Antibody Fv variants against a thioesterase domain-containing protein

The target was a thioesterase domain-containing protein from Eggerthellaceae.

Target sequence: MFYERIGAKFVEIDEDHAVLLTPVVDDMLQPDGILHGGMSAYLAESTANNAAKYKAPDGVRVVGLELTSTHLLPVELGDTIRSIATPVRRGGKIQVWKVEQYRESDGQLFNVSQLTTYTKRMA

Starting Fv, with each chain numbered sequentially: VH: QITLKESGPTLVKPTQTLTLTCTFSGFSLSKDAVTVSWIRQPPGKALEWLASIYINDINYNNPSLKSRLTVTKDTSKNQVVLTMTNMDPVDTATYYCARIRDRPSGSRFFAIWGQGTLVTVSS VL: DIQMTQSPSSLSTSVGDRVTITCRASQDINKKLAWYQQKPGKAPKLLIYAASSLQSGVASRFSGSGSGTDFTFTISSLQPEDVATYFCQQDVKYPFTFGQGTKLEIK

Structure prediction before any mutation:
């Protein structure tokens, strides 16, 4: 998985939430030298999608339909991102997940995302 | 029922290396996203966090102990091992292993503790 | 590192009294604070997390409040089994740090 290649690791994951820790490295920065908003969104979707499919039965695929992100604060090189996904609604086909992202350096919330997923049975 | 138990020597001489093992039951280090921490308490003093080890080798060590600490895991035995080099009488303490929880509110706390093991460092 | 300072360091009071213990952080930790009870010879027991959330199985006479740098832990009516040392802990960043403790005794 790409997020694993940049050093991100799940530190807690179950049916009702997931937590992903991600170090901020050079390749994640935008030209002004702070974390690219697209990287925050990628990590938010990765966190929520993995939470939505945690221990899903065989023959099920969970795909993202819609992601929104609201970027609140900058994140500097060398900080660590803590991404926390929690369910808003867990239906049979449609799930909605909220993701909050905090800077480990000071514990401040820097992005809030919402992911809507679709659950498709393959067999 | 999740339980943790510390094991290892109770008496260590100055300059020796301490090795303590935390053994888990009721969950699997190979299957569950579980973070384990080592915490010590000198007699009559405050608790001091030593280190946390995440699934897939992410480690955080207390910088006040510099390179003296190594924490490793053996998922096949459901064990976490603390190694601490160059022991000194000031390191005399009760050593605990604990499971940290990372809740949706972004709170991290030590919900389940081992019974603790007293390690005395003296000649 | 974030220093956690508790007050008072010890407290002696009567069964049925209201007990208040404070914890001050050296910087803003939002609500990322836990309270523990520790009896002699035992491991700490989590009572409260996220400043005010009561851990499952903990008696309702225990409560917590606060945000930012100033936090309060309260026992509404002291019971004999509450004799212990109480600690706060911040969980904002590494290293996680604990208050020095408040020793609670009954007159």

All structures and effects described here were predicted by a structural model and, although plausible, have not been verified by measurement.

The first mutant carried heavy-chain p.Gly106Arg in CDR-H3, where the glycine made a backbone hydrogen bond to target Arg82. The mutation was predicted to be deleterious, and the starting design was kept. The mutant could not be placed reliably on the target, possibly because this part of the loop accommodated a long side chain poorly.

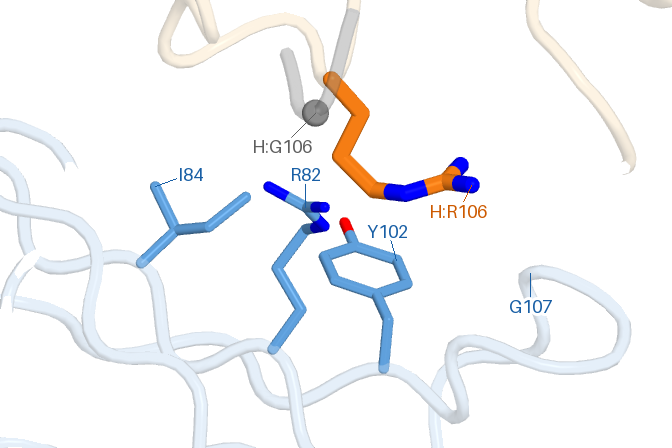
Heavy-chain p.Gly106Arg, with the old residue in gray, the new one in orange and target Arg82, Ile84, Tyr102 and Gly107 in blue. In every panel, a dashed line is a polar contact in that particular model; the discussion ignores those that don't recur across predictions.

Heavy-chain p.Ala33Leu/p.Tyr54Thr altered a CDR-H1 alanine lying against target Glu12 and a CDR-H2 tyrosine resting on target Val11 and Leu21. Predicted binding was weaker. No dependable binding geometry emerged. Removing the ring may have uncovered a hydrophobic patch, or leucine may have crowded the glutamate, but the two effects could not be separated.

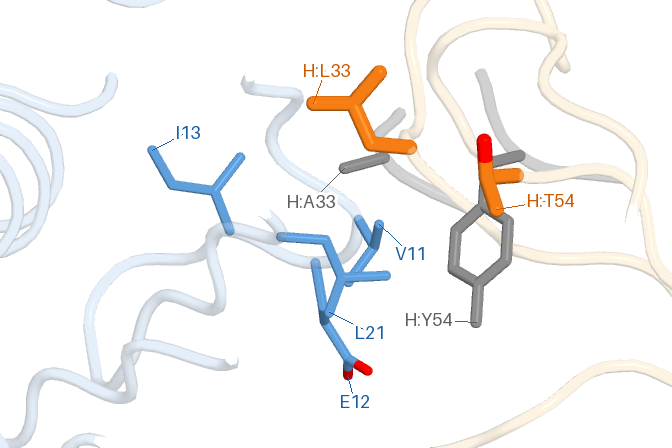
Heavy-chain p.Ala33Leu/p.Tyr54Thr superimposed on the earlier pose, with target Val11, Glu12, Ile13 and Leu21.

In CDR-H2, heavy-chain p.Ile55Val/p.Tyr60Phe replaced residues that only grazed target Phe10 and Thr80, respectively. The pair was predicted to improve binding greatly and became the best design so far. Val55 packed against target Lys9, and Phe60 against target Thr80 and Glu104. Heavy-chain Ile58 also reached target Pro23, while heavy-chain Asn56 lost its contact with Lys9. Trimming a methyl and a hydroxyl group may have let the loop settle closer to the target's strands, although neither mutation could be credited alone.

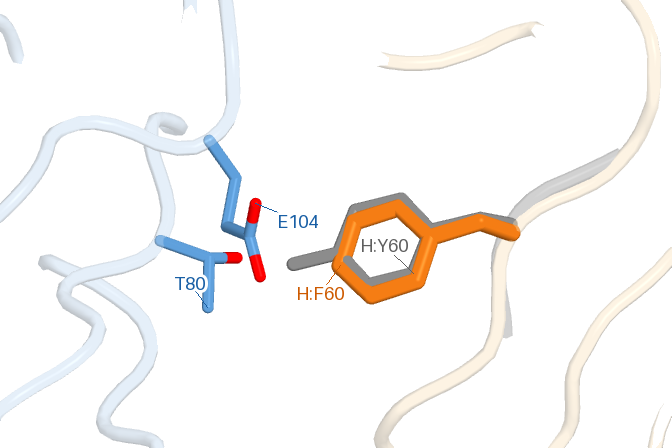
Heavy-chain p.Tyr60Phe beside target Thr80 and Glu104, with the previous binder superimposed on the new pose.

On this background, light-chain p.Lys32Phe replaced a CDR-L1 lysine in marginal contact with target Tyr102. It was computed to be unfavorable. The phenylalanine found no stable partner on the target, so a readily solvated charge had probably been exchanged for exposed hydrophobic surface.

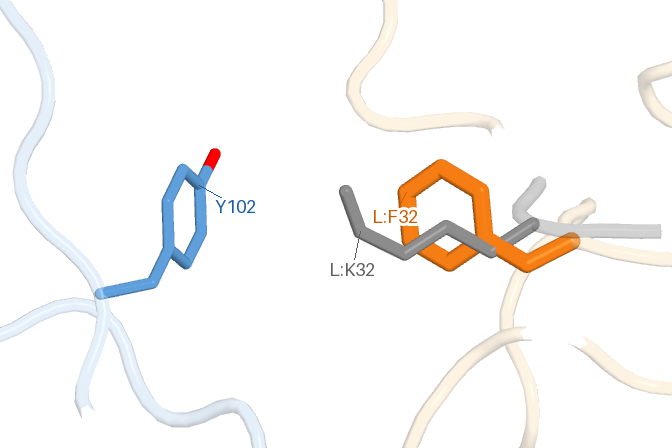
Light-chain p.Lys32Phe with target Tyr102.

Heavy-chain p.Asp102Glu lengthened a CDR-H3 residue that formed a salt bridge with target Arg82, made backbone hydrogen bonds to target Glu12 and His17, and packed against Glu12 and Val19. The mutation was predicted to destabilize the complex. Glutamate kept these interactions and added packing on Arg82. Heavy-chain Asn56 regained target Lys9, but heavy-chain Pro104 lost target Thr86. Since the charge was conserved, the extra methylene probably displaced the loop.

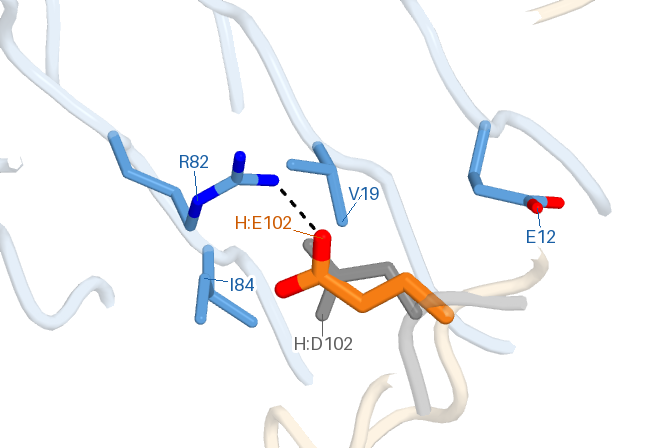
Heavy-chain p.Asp102Glu with target Glu12, Val19, Arg82 and Ile84.

Light-chain p.Val92His changed a CDR-L3 valine that lightly brushed target Gly107. It was predicted to impair binding. Histidine made only glancing contact with target Asp106 and Gly107. Light-chain Tyr94 gained packing on target Glu104, but heavy-chain Asp102 came close to target Glu12, and repulsion between these two acids may have outweighed that gain.

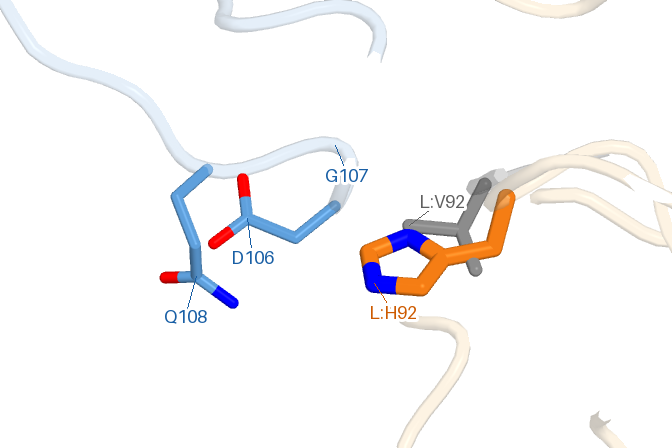
Light-chain p.Val92His with target Asp106, Gly107 and Gln108.

Heavy-chain p.Ile58Gln/p.Asp102Asn introduced two amides. The isoleucine had lain against target Lys9, Leu21 and Pro23, and the aspartate had paired with target Arg82. Predicted binding was much weaker, and the model gave no trustworthy arrangement of the complex. Loss of hydrophobic packing, loss of the negative charge or both could have been responsible.

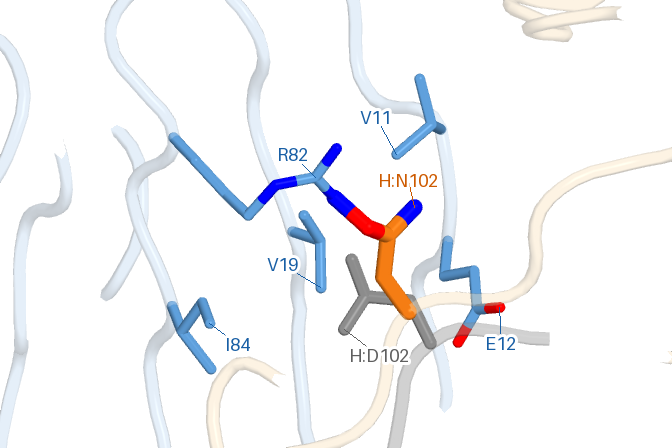
Heavy-chain p.Asp102Asn with target Val11, Glu12, Val19, Arg82 and Ile84.

Heavy-chain p.Asp102Leu exchanged the same partner of target Arg82 for a nonpolar residue of similar shape. This was computed to be highly unfavorable. The binding orientation was left uncertain, but the result suggested that hydrophobic bulk near target Val19 could not substitute for the salt bridge.

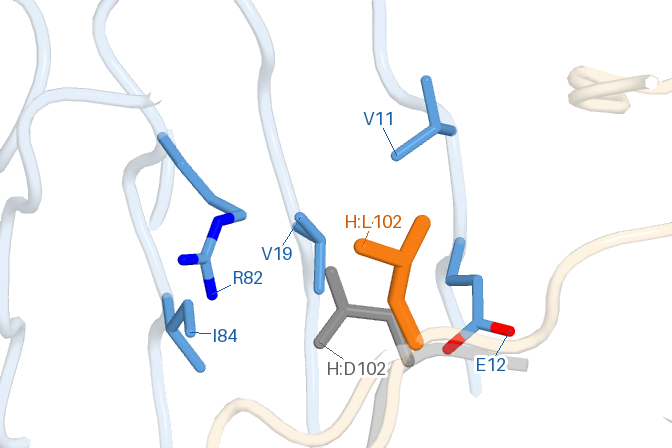
Heavy-chain p.Asp102Leu with target Val11, Glu12, Val19, Arg82 and Ile84.

Heavy-chain p.Ile100Leu moved the branch point of a CDR-H3 side chain that scarcely reached target Glu12. The mutation was predicted to be beneficial and was carried forward. Leucine remained just as peripheral, while light-chain Tyr94 gained contact with target Glu104 and heavy-chain Pro104 parted from target Thr86. These contacts did not clearly explain the gain, which may have arisen indirectly through loop shape.

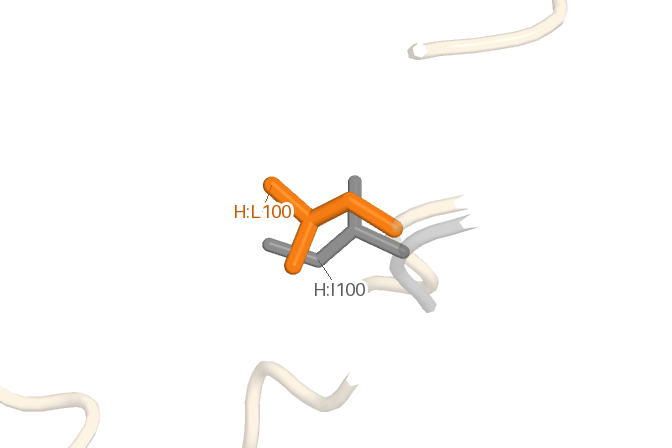
Heavy-chain p.Ile100Leu, with no target residue near enough to be drawn.

Heavy-chain p.Phe60Tyr/p.Arg108Met restored the hydroxyl to the ring lying on target Thr80 and Glu104. It also replaced a CDR-H3 arginine that formed a salt bridge with Glu104 and lay against target Arg82 despite their like charges. The mutant was predicted to be strongly deleterious, and its position on the target could not be established. Methionine could not supply the salt bridge, and the hydroxyl may have disturbed CDR-H2 packing, but their shares in the loss were unresolved.

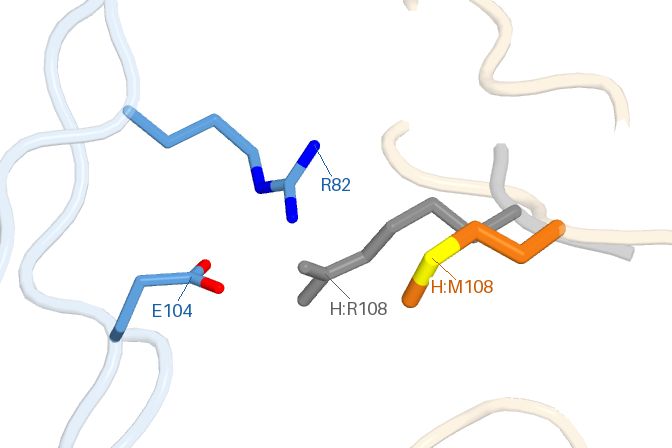
Heavy-chain p.Arg108Met with target Arg82 and Glu104.

Heavy-chain p.Gly106Glu placed an acid at the position whose backbone bonded to target Arg82. Predicted binding was weaker than for the best design so far. Glutamate retained that bond, packed against target Ile84 and Tyr102, and hydrogen-bonded to Tyr102. However, it approached the like charge of target Glu100, and light-chain Tyr94 lost target Glu104. Repulsion may have contributed, but because arginine had also been unfavorable, a preference for glycine's small size or flexibility better fitted both results.

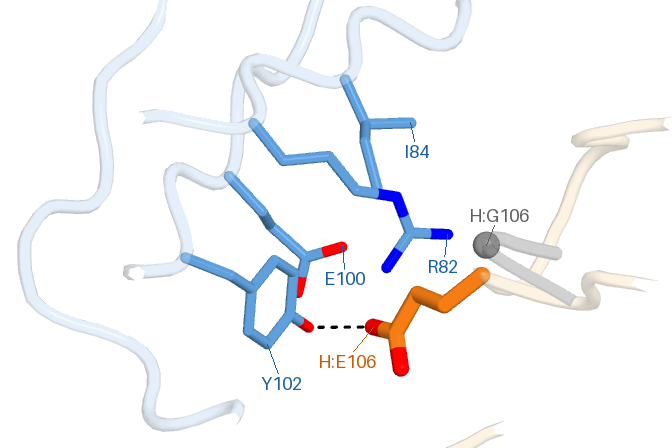
Heavy-chain p.Gly106Glu with target Arg82, Ile84, Glu100 and Tyr102.

Heavy-chain p.Pro104Leu replaced a CDR-H3 proline that by then rested on target His17. It was predicted to stabilize the complex, and this mutant became the best design so far. Leucine only skimmed target His17, Ile84 and Thr86, while neighboring heavy-chain Arg103 now packed against His17. The benefit may have come from releasing the proline's backbone constraint more than from leucine's own contacts.

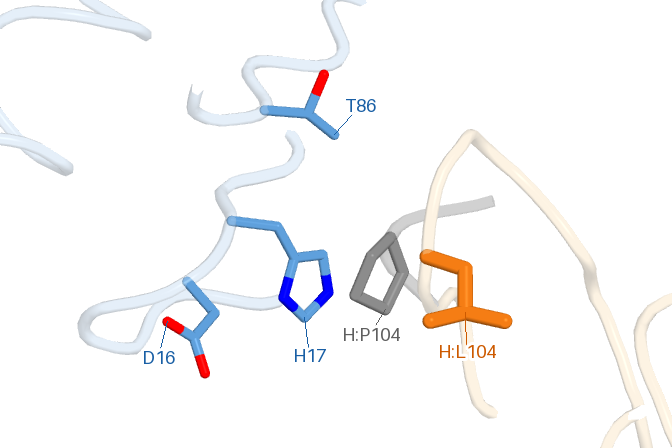
Heavy-chain p.Pro104Leu with target Asp16, His17 and Thr86.

Heavy-chain p.Asp102Gly/p.Arg103Tyr changed both the aspartate paired with target Arg82 and the arginine lying on target His17. Together the mutations were predicted to impair binding severely. Gly102 kept only a backbone hydrogen bond to target Glu12, and Tyr103 hardly met His17. Target Arg82 gained a hydrogen bond from heavy-chain Tyr54 but lost the one to heavy-chain Gly106. CDR-H3 appeared to have lost much of its anchoring, to which either mutation could have contributed.

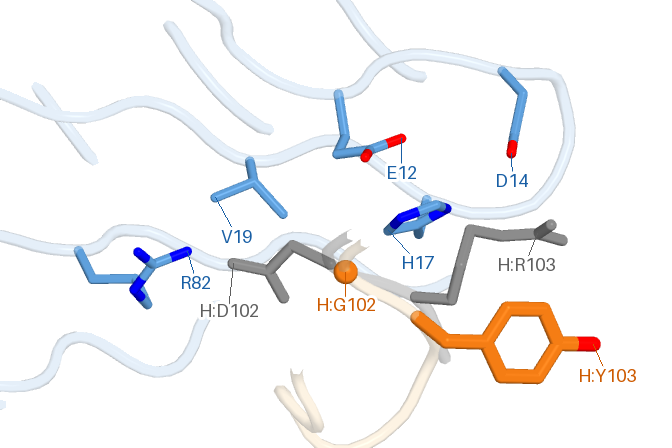
Heavy-chain p.Asp102Gly/p.Arg103Tyr with target Glu12, Asp14, His17, Val19 and Arg82.

Heavy-chain p.Arg103Glu reversed the charge of the residue packed against target His17. The computed effect was very unfavorable. Glutamate retained only a faint contact with His17, against which heavy-chain Leu104 now packed. Besides giving up the arginine's packing, the mutation added an acid near target Glu12 and Asp14, where it was probably repelled.

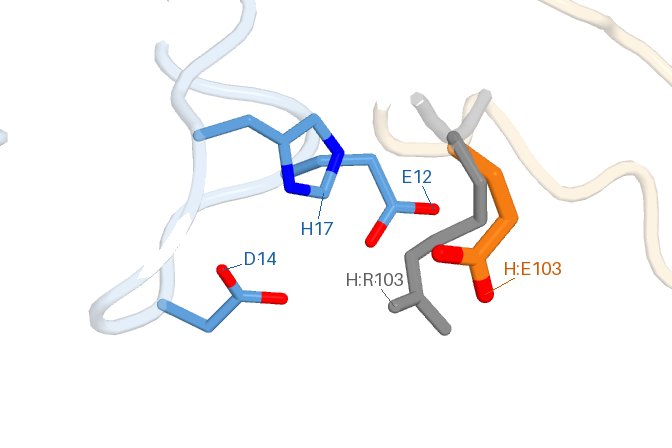
Heavy-chain p.Arg103Glu with target Glu12, Asp14 and His17.

Heavy-chain p.Arg101Asn substituted a short, neutral side chain for the CDR-H3 arginine that formed a salt bridge with target Glu12. It was predicted to destabilize the complex greatly. No reliable bound structure was obtained, consistent with a need for the arginine's charge and reach.

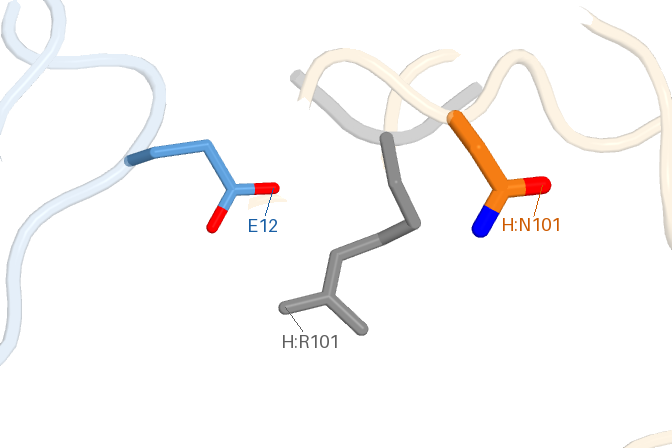
Heavy-chain p.Arg101Asn with target Glu12.

Heavy-chain p.Asp102Glu/p.Leu104Gly extended the acid paired with target Arg82 and removed a side chain in light contact with target His17, Ile84 and Thr86. The combination was predicted to be deleterious. Glu102 preserved the salt bridge, and Gly104 still grazed the same residues. However, heavy-chain Arg103 lost His17, heavy-chain Gly106 lost its bond to Arg82, and light-chain Lys32 brought a like charge close to that arginine. The loop had probably shifted, although the glutamate's earlier cost on its own left the role of Gly104 unclear.

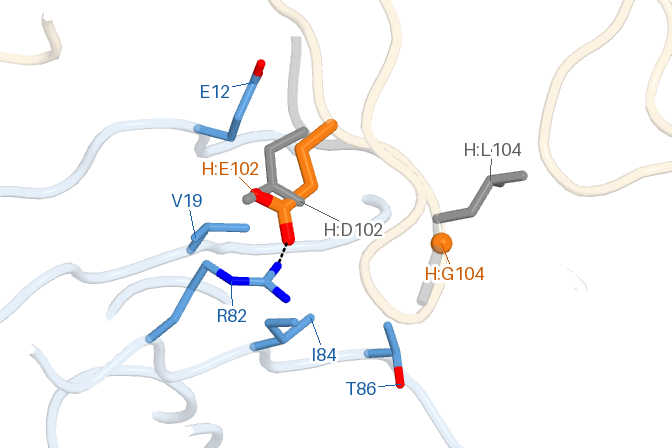
Heavy-chain p.Asp102Glu/p.Leu104Gly with target Glu12, Val19, Arg82, Ile84 and Thr86.

The best design overall carried heavy-chain p.Ile55Val/p.Tyr60Phe/p.Ile100Leu/p.Pro104Leu and an unchanged light chain. Its predicted binding was much stronger than that of the starting design, and its interface was modelled with confidence.

Final sequence: VH: QITLKESGPTLVKPTQTLTLTCTFSGFSLSKDAVTVSWIRQPPGKALEWLASIYVNDINFNNPSLKSRLTVTKDTSKNQVVLTMTNMDPVDTATYYCARLRDRLSGSRFFAIWGQGTLVTVSS VL: DIQMTQSPSSLSTSVGDRVTITCRASQDINKKLAWYQQKPGKAPKLLIYAASSLQSGVASRFSGSGSGTDFTFTISSLQPEDVATYFCQQDVKYPFTFGQGTKLEIK

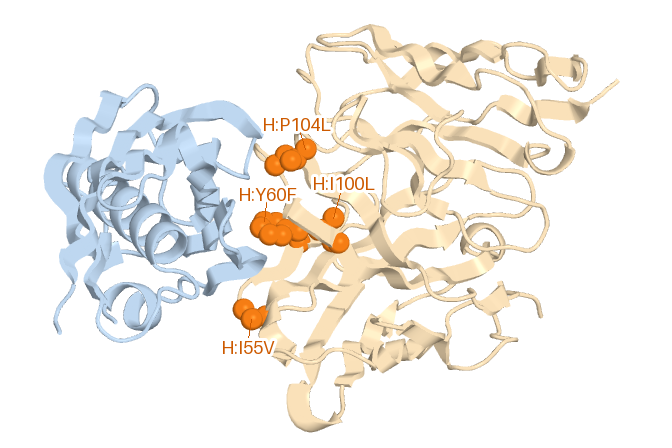
The final complex, with the target in pale blue, the binder in pale orange and the side chains that differ from the start as orange spheres.

Taken together, the predictions favored a binder that met the target's strands with a charged CDR-H3 and a largely hydrophobic CDR-H2. In CDR-H3, they favored heavy-chain Arg101 opposite target Glu12, the short acid Asp102 opposite target Arg82, Arg103 against target His17, and glycine at position 106. Heavy-chain Arg108 supplied a further salt bridge to target Glu104, although it was never varied alone. Leucine was preferred at heavy-chain positions 100 and 104, probably for its influence on the loop.

In CDR-H2, the favored surface placed heavy-chain Tyr54, Val55 and Ile58 over target Lys9, Val11, Leu21 and Pro23, with heavy-chain Phe60 on target Thr80 and Glu104, although this evidence came only from paired mutations. The predictions argued against removing or reversing the CDR-H3 charges, lengthening heavy-chain Asp102, putting long charged side chains at heavy-chain position 106, and introducing aromatic rings at the peripheral light-chain positions 32 and 92.